How does a small protein grip a helix whose surface is part oil and part charge? The site on this TerB family tellurite resistance protein from Anatilimnocola posed that problem, with leucine, methionine and phenylalanine lying close to acidic and basic side chains. Covering the greasy groups excludes water, but charged groups covered along with them need new partners.

The target sequence: MADENSVSLAALDEYFAQQDPQLQAHVRQTIGQQSPTSALSAVSGIQDEVLLQELIAAGIRPETFACLSLLPLVEIAWSDGDVSNKERDAVVAAATNHGIESGSASRALLEHWLTVRPEVRVVQAWKEYIAILCKKLPPERAKNLCDEILGRARSIAATSGGILGLGQKVSLMEQFALDELEHAFRG

The starting 64-residue minibinder: NNLSREETRRILRAMLEIVLAPMEFYEEELRKADKEGDEAEAMRVYLILKVLMEIRDEIKRLLQ

Predicted starting complex, target first:
Amino acid sequence: MADENSVSLAALDEYFAQQDPQLQAHVRQTIGQQSPTSALSAVSGIQDEVLLQELIAAGIRPETFACLSLLPLVEIAWSDGDVSNKERDAVVAAATNHGIESGSASRALLEHWLTVRPEVRVVQAWKEYIAILCKKLPPERAKNLCDEILGRARSIAATSGGILGLGQKVSLMEQFALDELEHAFRG
Amino acid sequence: NNLSREETRRILRAMLEIVLAPMEFYEEELRKADKEGDEAEAMRVYLILKVLMEIRDEIKRLLQ
């Protein structure tokens, strides 16, 4: 078995490609029509061009990043053990307000993961990917990446929580789920 | 008088296991308190979990 410390981004890219091959194909089709930074921005919501260029230089693939950018929101949604149809609809509606539009590959993946919880192995692979990626970035950029990915997830969750009657904030169980994921960026 | 590197790592792994078990317990307690709407209990358990999480992650960092 390969040493966990020697796992590469390429190996993890292949792992995530196997989780949803249709997402990979759709994002690849979209990339052919956009610049690399535009494609990455579209799947992640990141607008900081310096951060986008650093991510591309570090070897990130937009289709892998689409998965990485969505997983925190999905884990927040599943933090209390299940996701009802009402909760799923609220999260999807909030995600649309944050640029995850109907018909996009990111939207299809989000809806799938809100129906079938990602396995623990997927979450662990996410943490490994983030840790490796953050080691390839300057520390200031790793912090910016954390703020962008987790901030987007927190904003969507808070918006959906307001729809579900929790006001404009996440619950403490949801906050703990975010805290757990944040540690992957500290590296 | 100094511990060997391997002995130190064995001790750190044992300490990690000691932290992980209470974390699992308190994660379930937080889930229960949230579902019951017991905000005071949820906050109390959350703060305990934050301390445990920091200890766990420091141990993991030392094991790197």

Every structure and outcome here was a computer prediction, and none was measured in a lab.

The target's helical surface ran from hydrophobic L172, M173 and F176, past Q175 and acidic D179 and E180, to H183 and R186. Loops supplied D80 and S171. The binder faced this site with two helices, and all residues numbered 64 or lower below are the binder's. Each candidate was made from the running best and compared with it.

## Candidate 1: two methionines

As a result of M43R/M53R, much predicted affinity was lost. On the binder's second helix, M43 had rested against target L172, while M53 lay across F176, D179, E180 and H183. The mutant could not be placed reliably. Arginine might seem suited to those acids, but putting charges beside L172 and F176 probably cost too much.

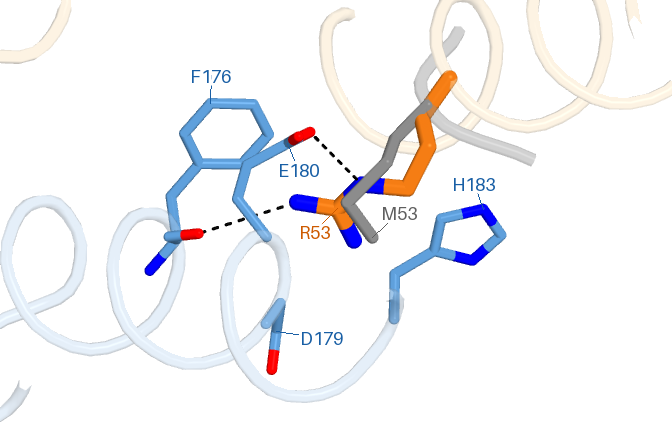
M53R beside target F176, D179, E180 and H183, with the old side chain gray, the new one orange and target residues blue. Each close-up shows one of several predicted models, with close polar atoms joined by dashes; the discussion ignores those that don't recur across predictions.

## Candidate 2: rings on the second helix

Think of L49F/K50Y as a large downgrade to predicted binding. L49 had touched target F176, and K50 had formed a salt bridge with D179. No dependable binding position emerged. The rings may have crowded the site, and tyrosine could not replace lysine's charge.

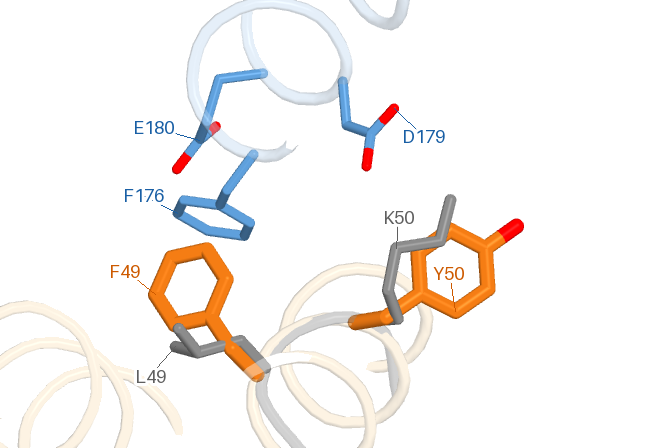
L49F/K50Y overlaid on the earlier pose, with target F176, D179 and E180.

## Candidate 3: the first helix

E27R/R31Q was likely a wash for predicted binding. E27 had touched target F176 while sitting near the like charge of E180. R27 removed that repulsion, but settled against M173 without forming a salt bridge. Q31 traded arginine's hydrogen bond to the S79 backbone for one to the D80 backbone, and also touched M173. These exchanges seemed to cancel, and the start remained the running best.

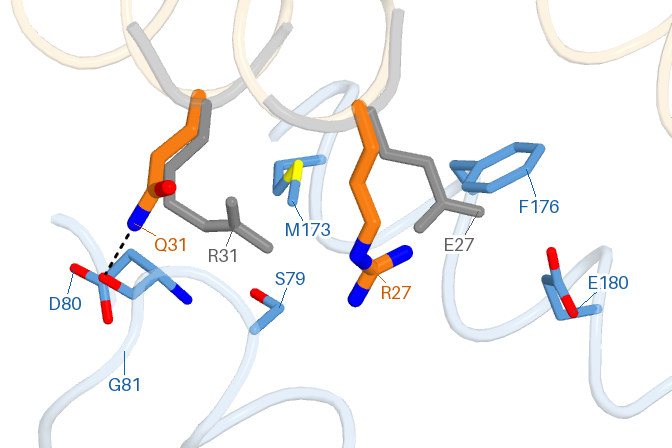
E27R/R31Q with target S79, D80, M173, F176 and E180.

## Candidate 4: positions 27 and 42

With E27Y/A42I, predicted affinity fell sharply. E27 had lain against target F176, and A42, on the second helix, had only grazed L172. Although both replacements offered more hydrophobic surface, the complex became uncertain. Either might have been too bulky for its space.

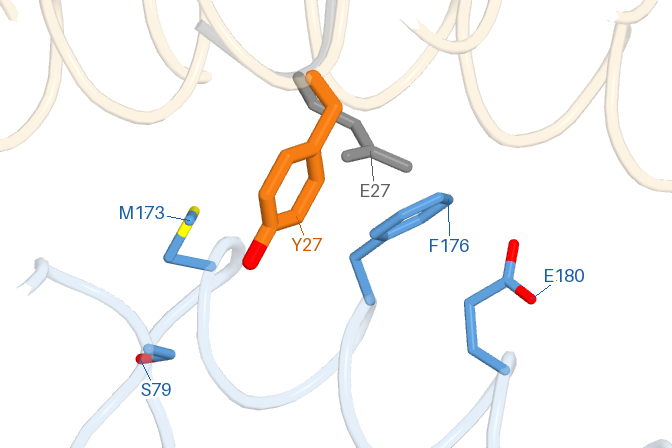
E27Y with target S79, M173, F176 and E180.

## Candidate 5: a lysine and an amide

Think of E27K/D57N as an upgrade to predicted binding. K27 kept the contact with target F176, added M173 and formed a salt bridge with E180, turning repulsion into attraction. N57, on the second helix, touched and hydrogen bonded to H183 just as aspartate had.

The salt bridge was the likeliest explanation, though neither mutation was tested alone. Arginine had not made that bridge in candidate 3, suggesting that the charge's placement mattered as well as its sign. Both mutations entered the running best.

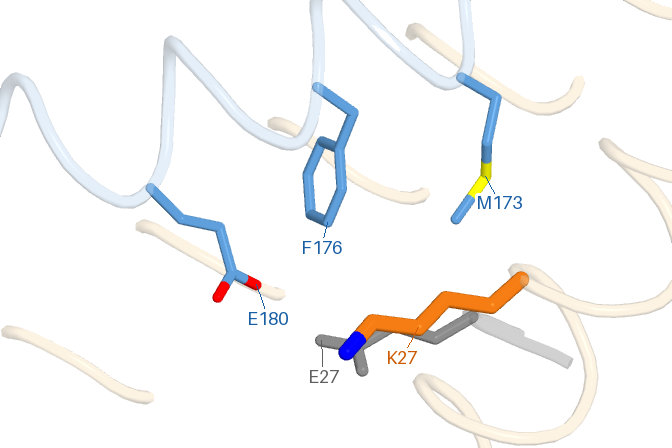
E27K with target M173, F176 and E180.

## Candidate 6: positions 34 and 50

D34S/K50F was likely a major setback for predicted binding. D34, on the first helix, had hydrogen bonded to the target's M173 backbone at the start, but now only brushed S171, L172 and M173. K50 still paired with D179. The mutant found no convincing fit, perhaps because a nonpolar ring replaced that acid's partner.

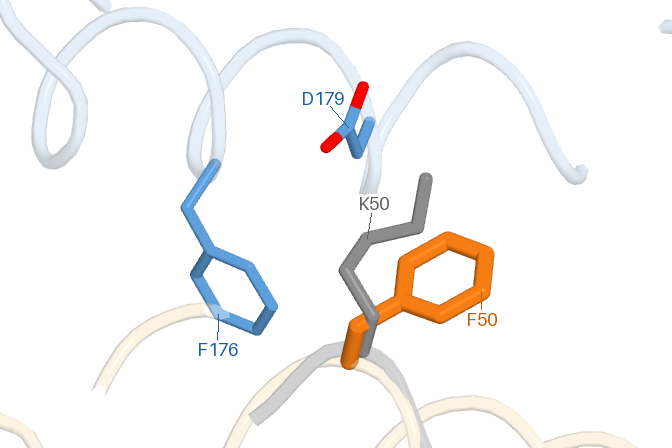
K50F overlaid on the earlier pose, with target F176 and D179.

## Candidate 7: an arginine and a leucine

As a result of D34R/N57L, modelled affinity dropped steeply, and the binder's placement became unreliable. Leucine could not reproduce N57's hydrogen bond to target H183. Arginine offered more reach than D34 toward S171, L172 and M173, but its side chain cannot accept hydrogen bonds from backbone NH groups.

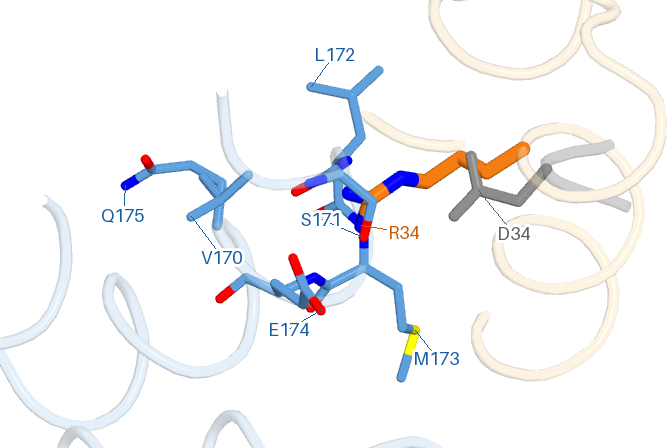
D34R overlaid on the earlier pose, with target V170 through Q175.

## Candidate 8: the central tyrosine

Think of Y46I/K50N as a severe downgrade to predicted binding. Y46, on the second helix, had done two jobs, lying against target L172, Q175 and F176 and hydrogen bonding to D179. Isoleucine lacked its ring and hydroxyl, while asparagine lacked K50's charge. Removing both polar links to D179 may explain why no trustworthy complex appeared.

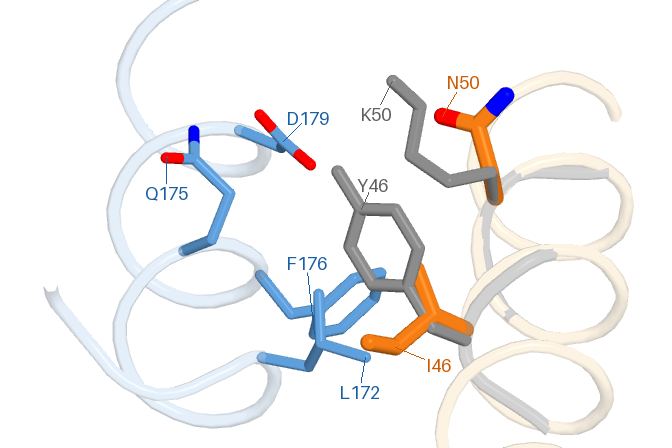
Y46I/K50N overlaid on the earlier pose, with target L172, Q175, F176 and D179.

## Candidate 9: basic side chains

R31K/Y46R was likely a serious setback, with no clear binding mode predicted. R31 had hydrogen bonded to the target's S79 backbone, which the shorter lysine might not reach. Arginine at 46 could in principle pair with D179, but was probably a poor substitute for an aromatic ring against L172 and F176.

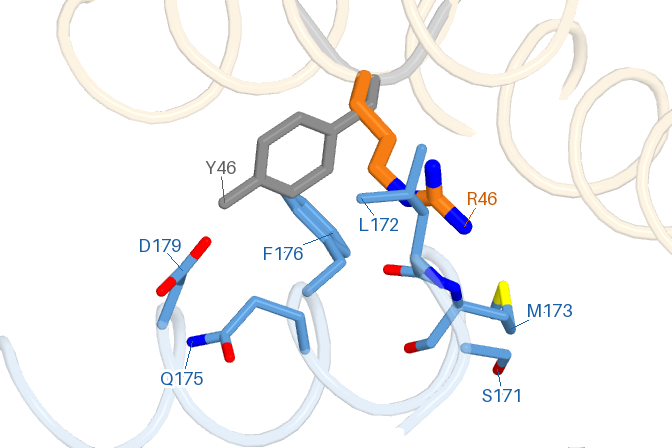
Y46R overlaid on the earlier pose, with target L172, Q175, F176 and D179.

## Candidate 10: facing the aspartate

Y46E/K50L cost a great deal of predicted affinity. Both original residues had made polar contacts with target D179. The mutations put a like charge near that acid and removed the neighboring positive charge, a plausible reason why the binder had no well-defined position.

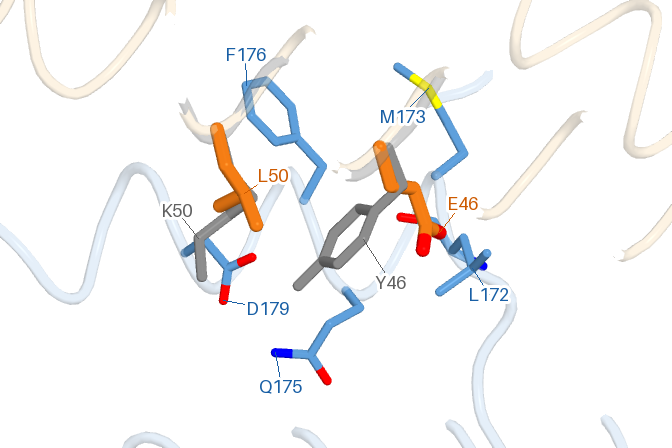
Y46E/K50L overlaid on the earlier pose, with target L172, Q175, F176 and D179.

## Candidate 11: methionine and valine

Think of K27M/Y46V as a steep downgrade to computed binding. Methionine could not keep K27's salt bridge with target E180, and valine was probably too short to cover L172 and F176 as Y46 had. The resulting complex was too uncertain to show which mattered more.

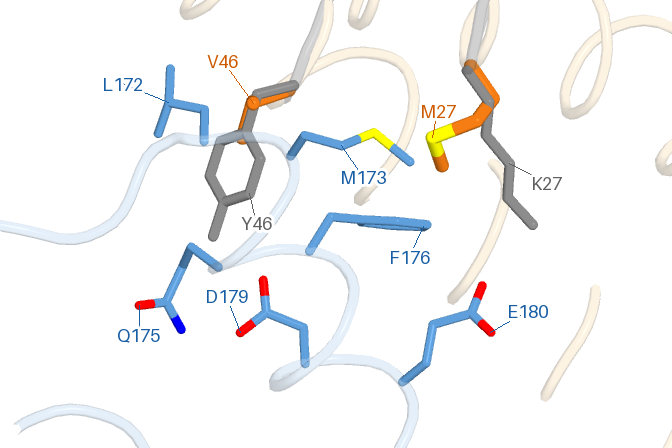
K27M/Y46V overlaid on the earlier pose, with target L172, M173, F176, D179 and E180.

## Candidate 12: moving an acid

L49E/E54A was likely a large setback for predicted binding. L49 had given target F176 a hydrophobic neighbor, and E54, farther along the second helix, had formed a salt bridge with R186. No reliable fit remained, perhaps because the pair removed a partnered charge and added one beside a greasy ring.

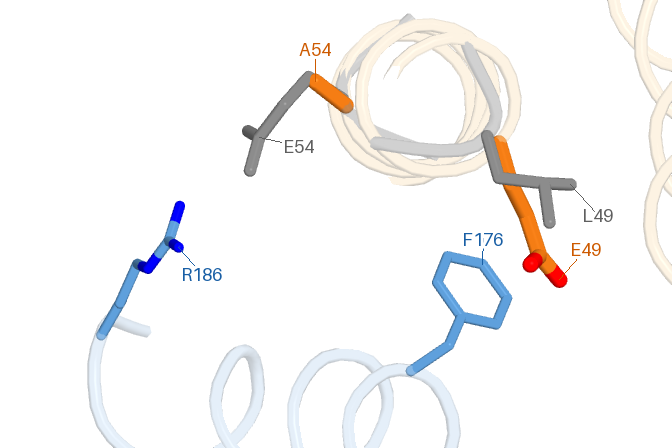
L49E/E54A overlaid on the earlier pose, with target F176 and R186.

## Candidate 13: conservative swaps

As a result of R5K/D34E, predicted affinity was gained. Position 5, early in the first helix, had no lasting target contact with either side chain. Where D34 had only skimmed the surface, E34 nestled against target S171 and L172 and hydrogen bonded to the backbones of L172 and M173.

Glutamate's extra carbon probably brought its carboxylate within reach of NH groups at the start of the target helix, where a negative charge is often welcome. The gain came despite K50 no longer resting against D179. Both mutations joined the running best, although a contribution from R5K could not be excluded.

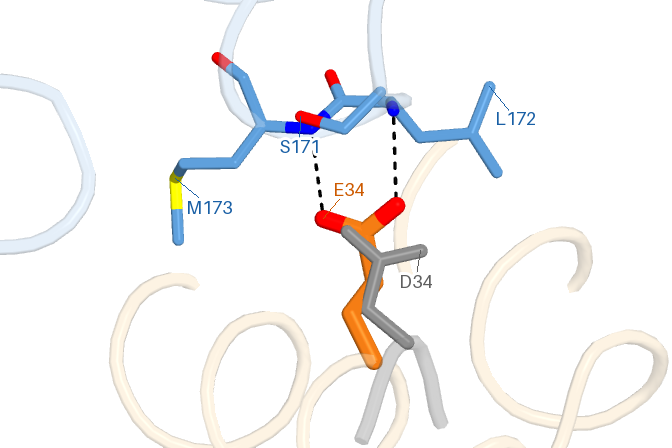
D34E with target S171, L172 and M173.

## Candidate 14: valine and proline

Think of M43V/M53P as a heavy downgrade to modelled binding. Valine shortened the side chain that had met target L172. Proline replaced M53's broad contact with F176, D179, E180 and H183, and may also have bent the binder's helix. The prediction gave no credible placement.

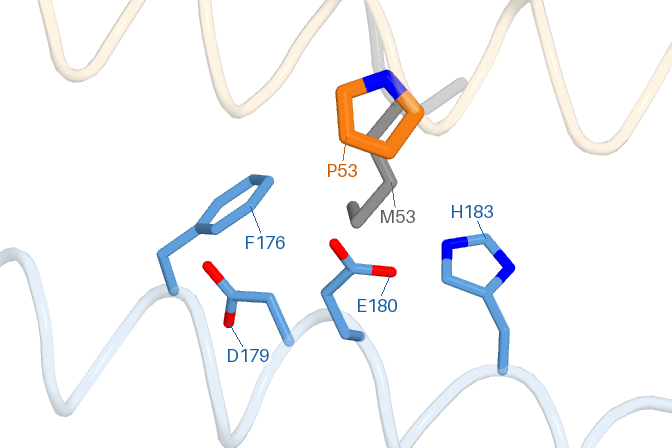
M53P overlaid on the earlier pose, with target F176, D179, E180 and H183.

## Candidate 15: around the phenylalanine

K27Q/L49F was likely a major setback, leaving the predicted complex ill defined. Both original residues had touched target F176, and K27 had also paired with E180. Glutamine gave up that charge. L49F had now appeared in two much weaker predictions, which suggested crowding, though it always came with another mutation.

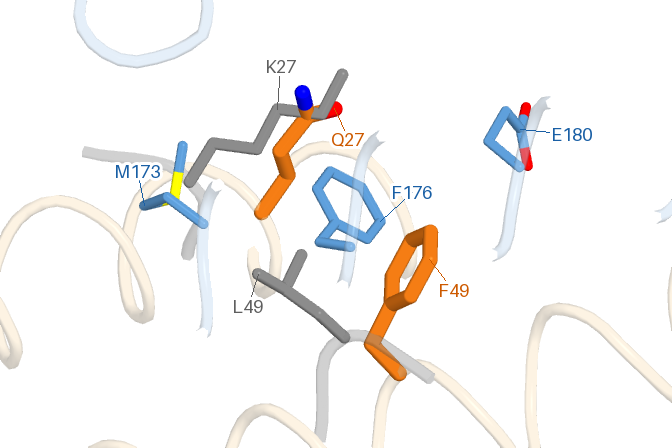
K27Q/L49F with target M173, F176 and E180.

## Candidate 16: opposite ends of the site

With L30F/E54R, much computed affinity was lost, along with any dependable pose. L30, on the first helix, had fitted against target L172 and M173, where phenylalanine may have been too large. E54 had hydrogen bonded to H183, and reversing its charge risked repulsion from nearby R186.

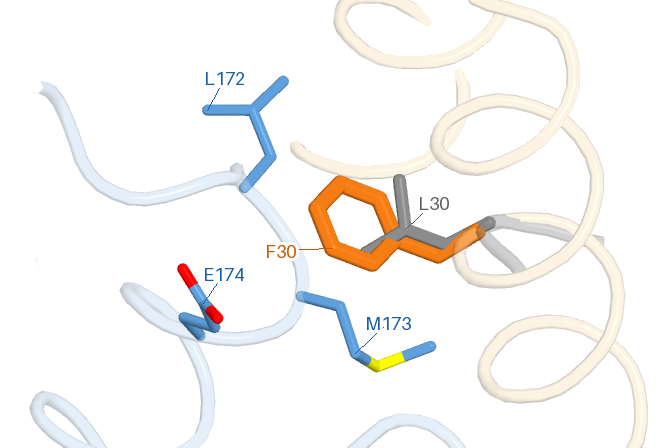
L30F overlaid on the earlier pose, with target L172, M173 and E174.

## Candidate 17: shorter and longer

Think of K27A/N57R as a large downgrade to predicted binding. The binder shifted, and A27 made no steady contact, losing lysine's hold on target F176 and E180. R57 still touched H183, but lacked asparagine's hydrogen bond and sat near the like charge of R186. Both changes plausibly contributed.

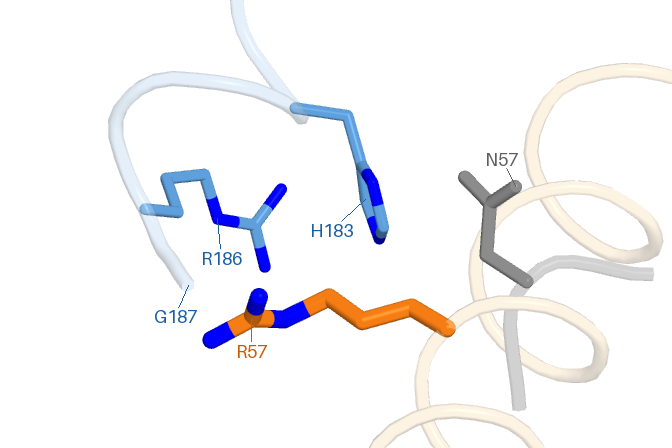
N57R with target H183, R186 and G187.

## Candidate 18: branched side chains

E34L/Y46I was likely a severe setback for predicted binding. Leucine could not make E34's hydrogen bonds to the target backbone at L172 and M173, and isoleucine could not make Y46's to D179. The binder had no convincing position, suggesting that hydrophobic contact alone was insufficient here.

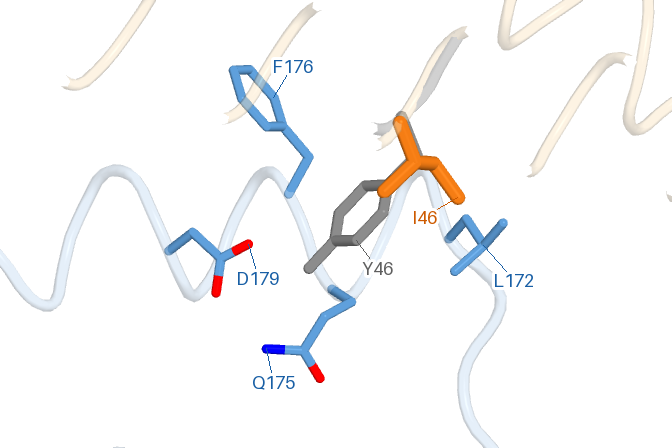
Y46I overlaid on the earlier pose, with target L172, Q175, F176 and D179.

## What the target wants

The best design overall was candidate 13, carrying R5K/E27K/D34E/D57N. Its interface was confidently modelled, and its predicted binding was far better than the start's.

The final sequence: NNLSKEETRRILRAMLEIVLAPMEFYKEELRKAEKEGDEAEAMRVYLILKVLMEIRNEIKRLLQ

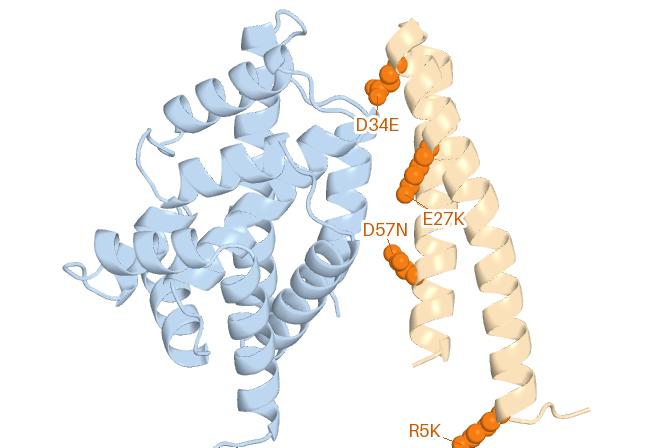
The final complex, with the target pale blue, the binder pale orange and side chains that differ from the start as orange spheres.

The predictions favored a hydrophobic center, with binder L30 and M43 against target L172, L49 against F176, and M53 stretching from F176 to H183. Y46 supplied both a ring for that patch and a hydroxyl for D179, and every candidate replacing it fared far worse.

Around that center, they favored polar side chains of suitable length and charge: lysine at 27 and arginine at 56 for target E180, glutamate at 34 for the L172 and M173 backbone, and E54 and N57 for H183. Candidates replacing K50 also fared badly, although it was not among the final steady contacts.

Because mutations came in pairs, these preferences remain inferences. The predictions argued against adding charges or larger rings to the hydrophobic center, putting proline in the contacting helix, removing hydrogen-bond partners, and placing acids near D179 and E180 or arginines near R186.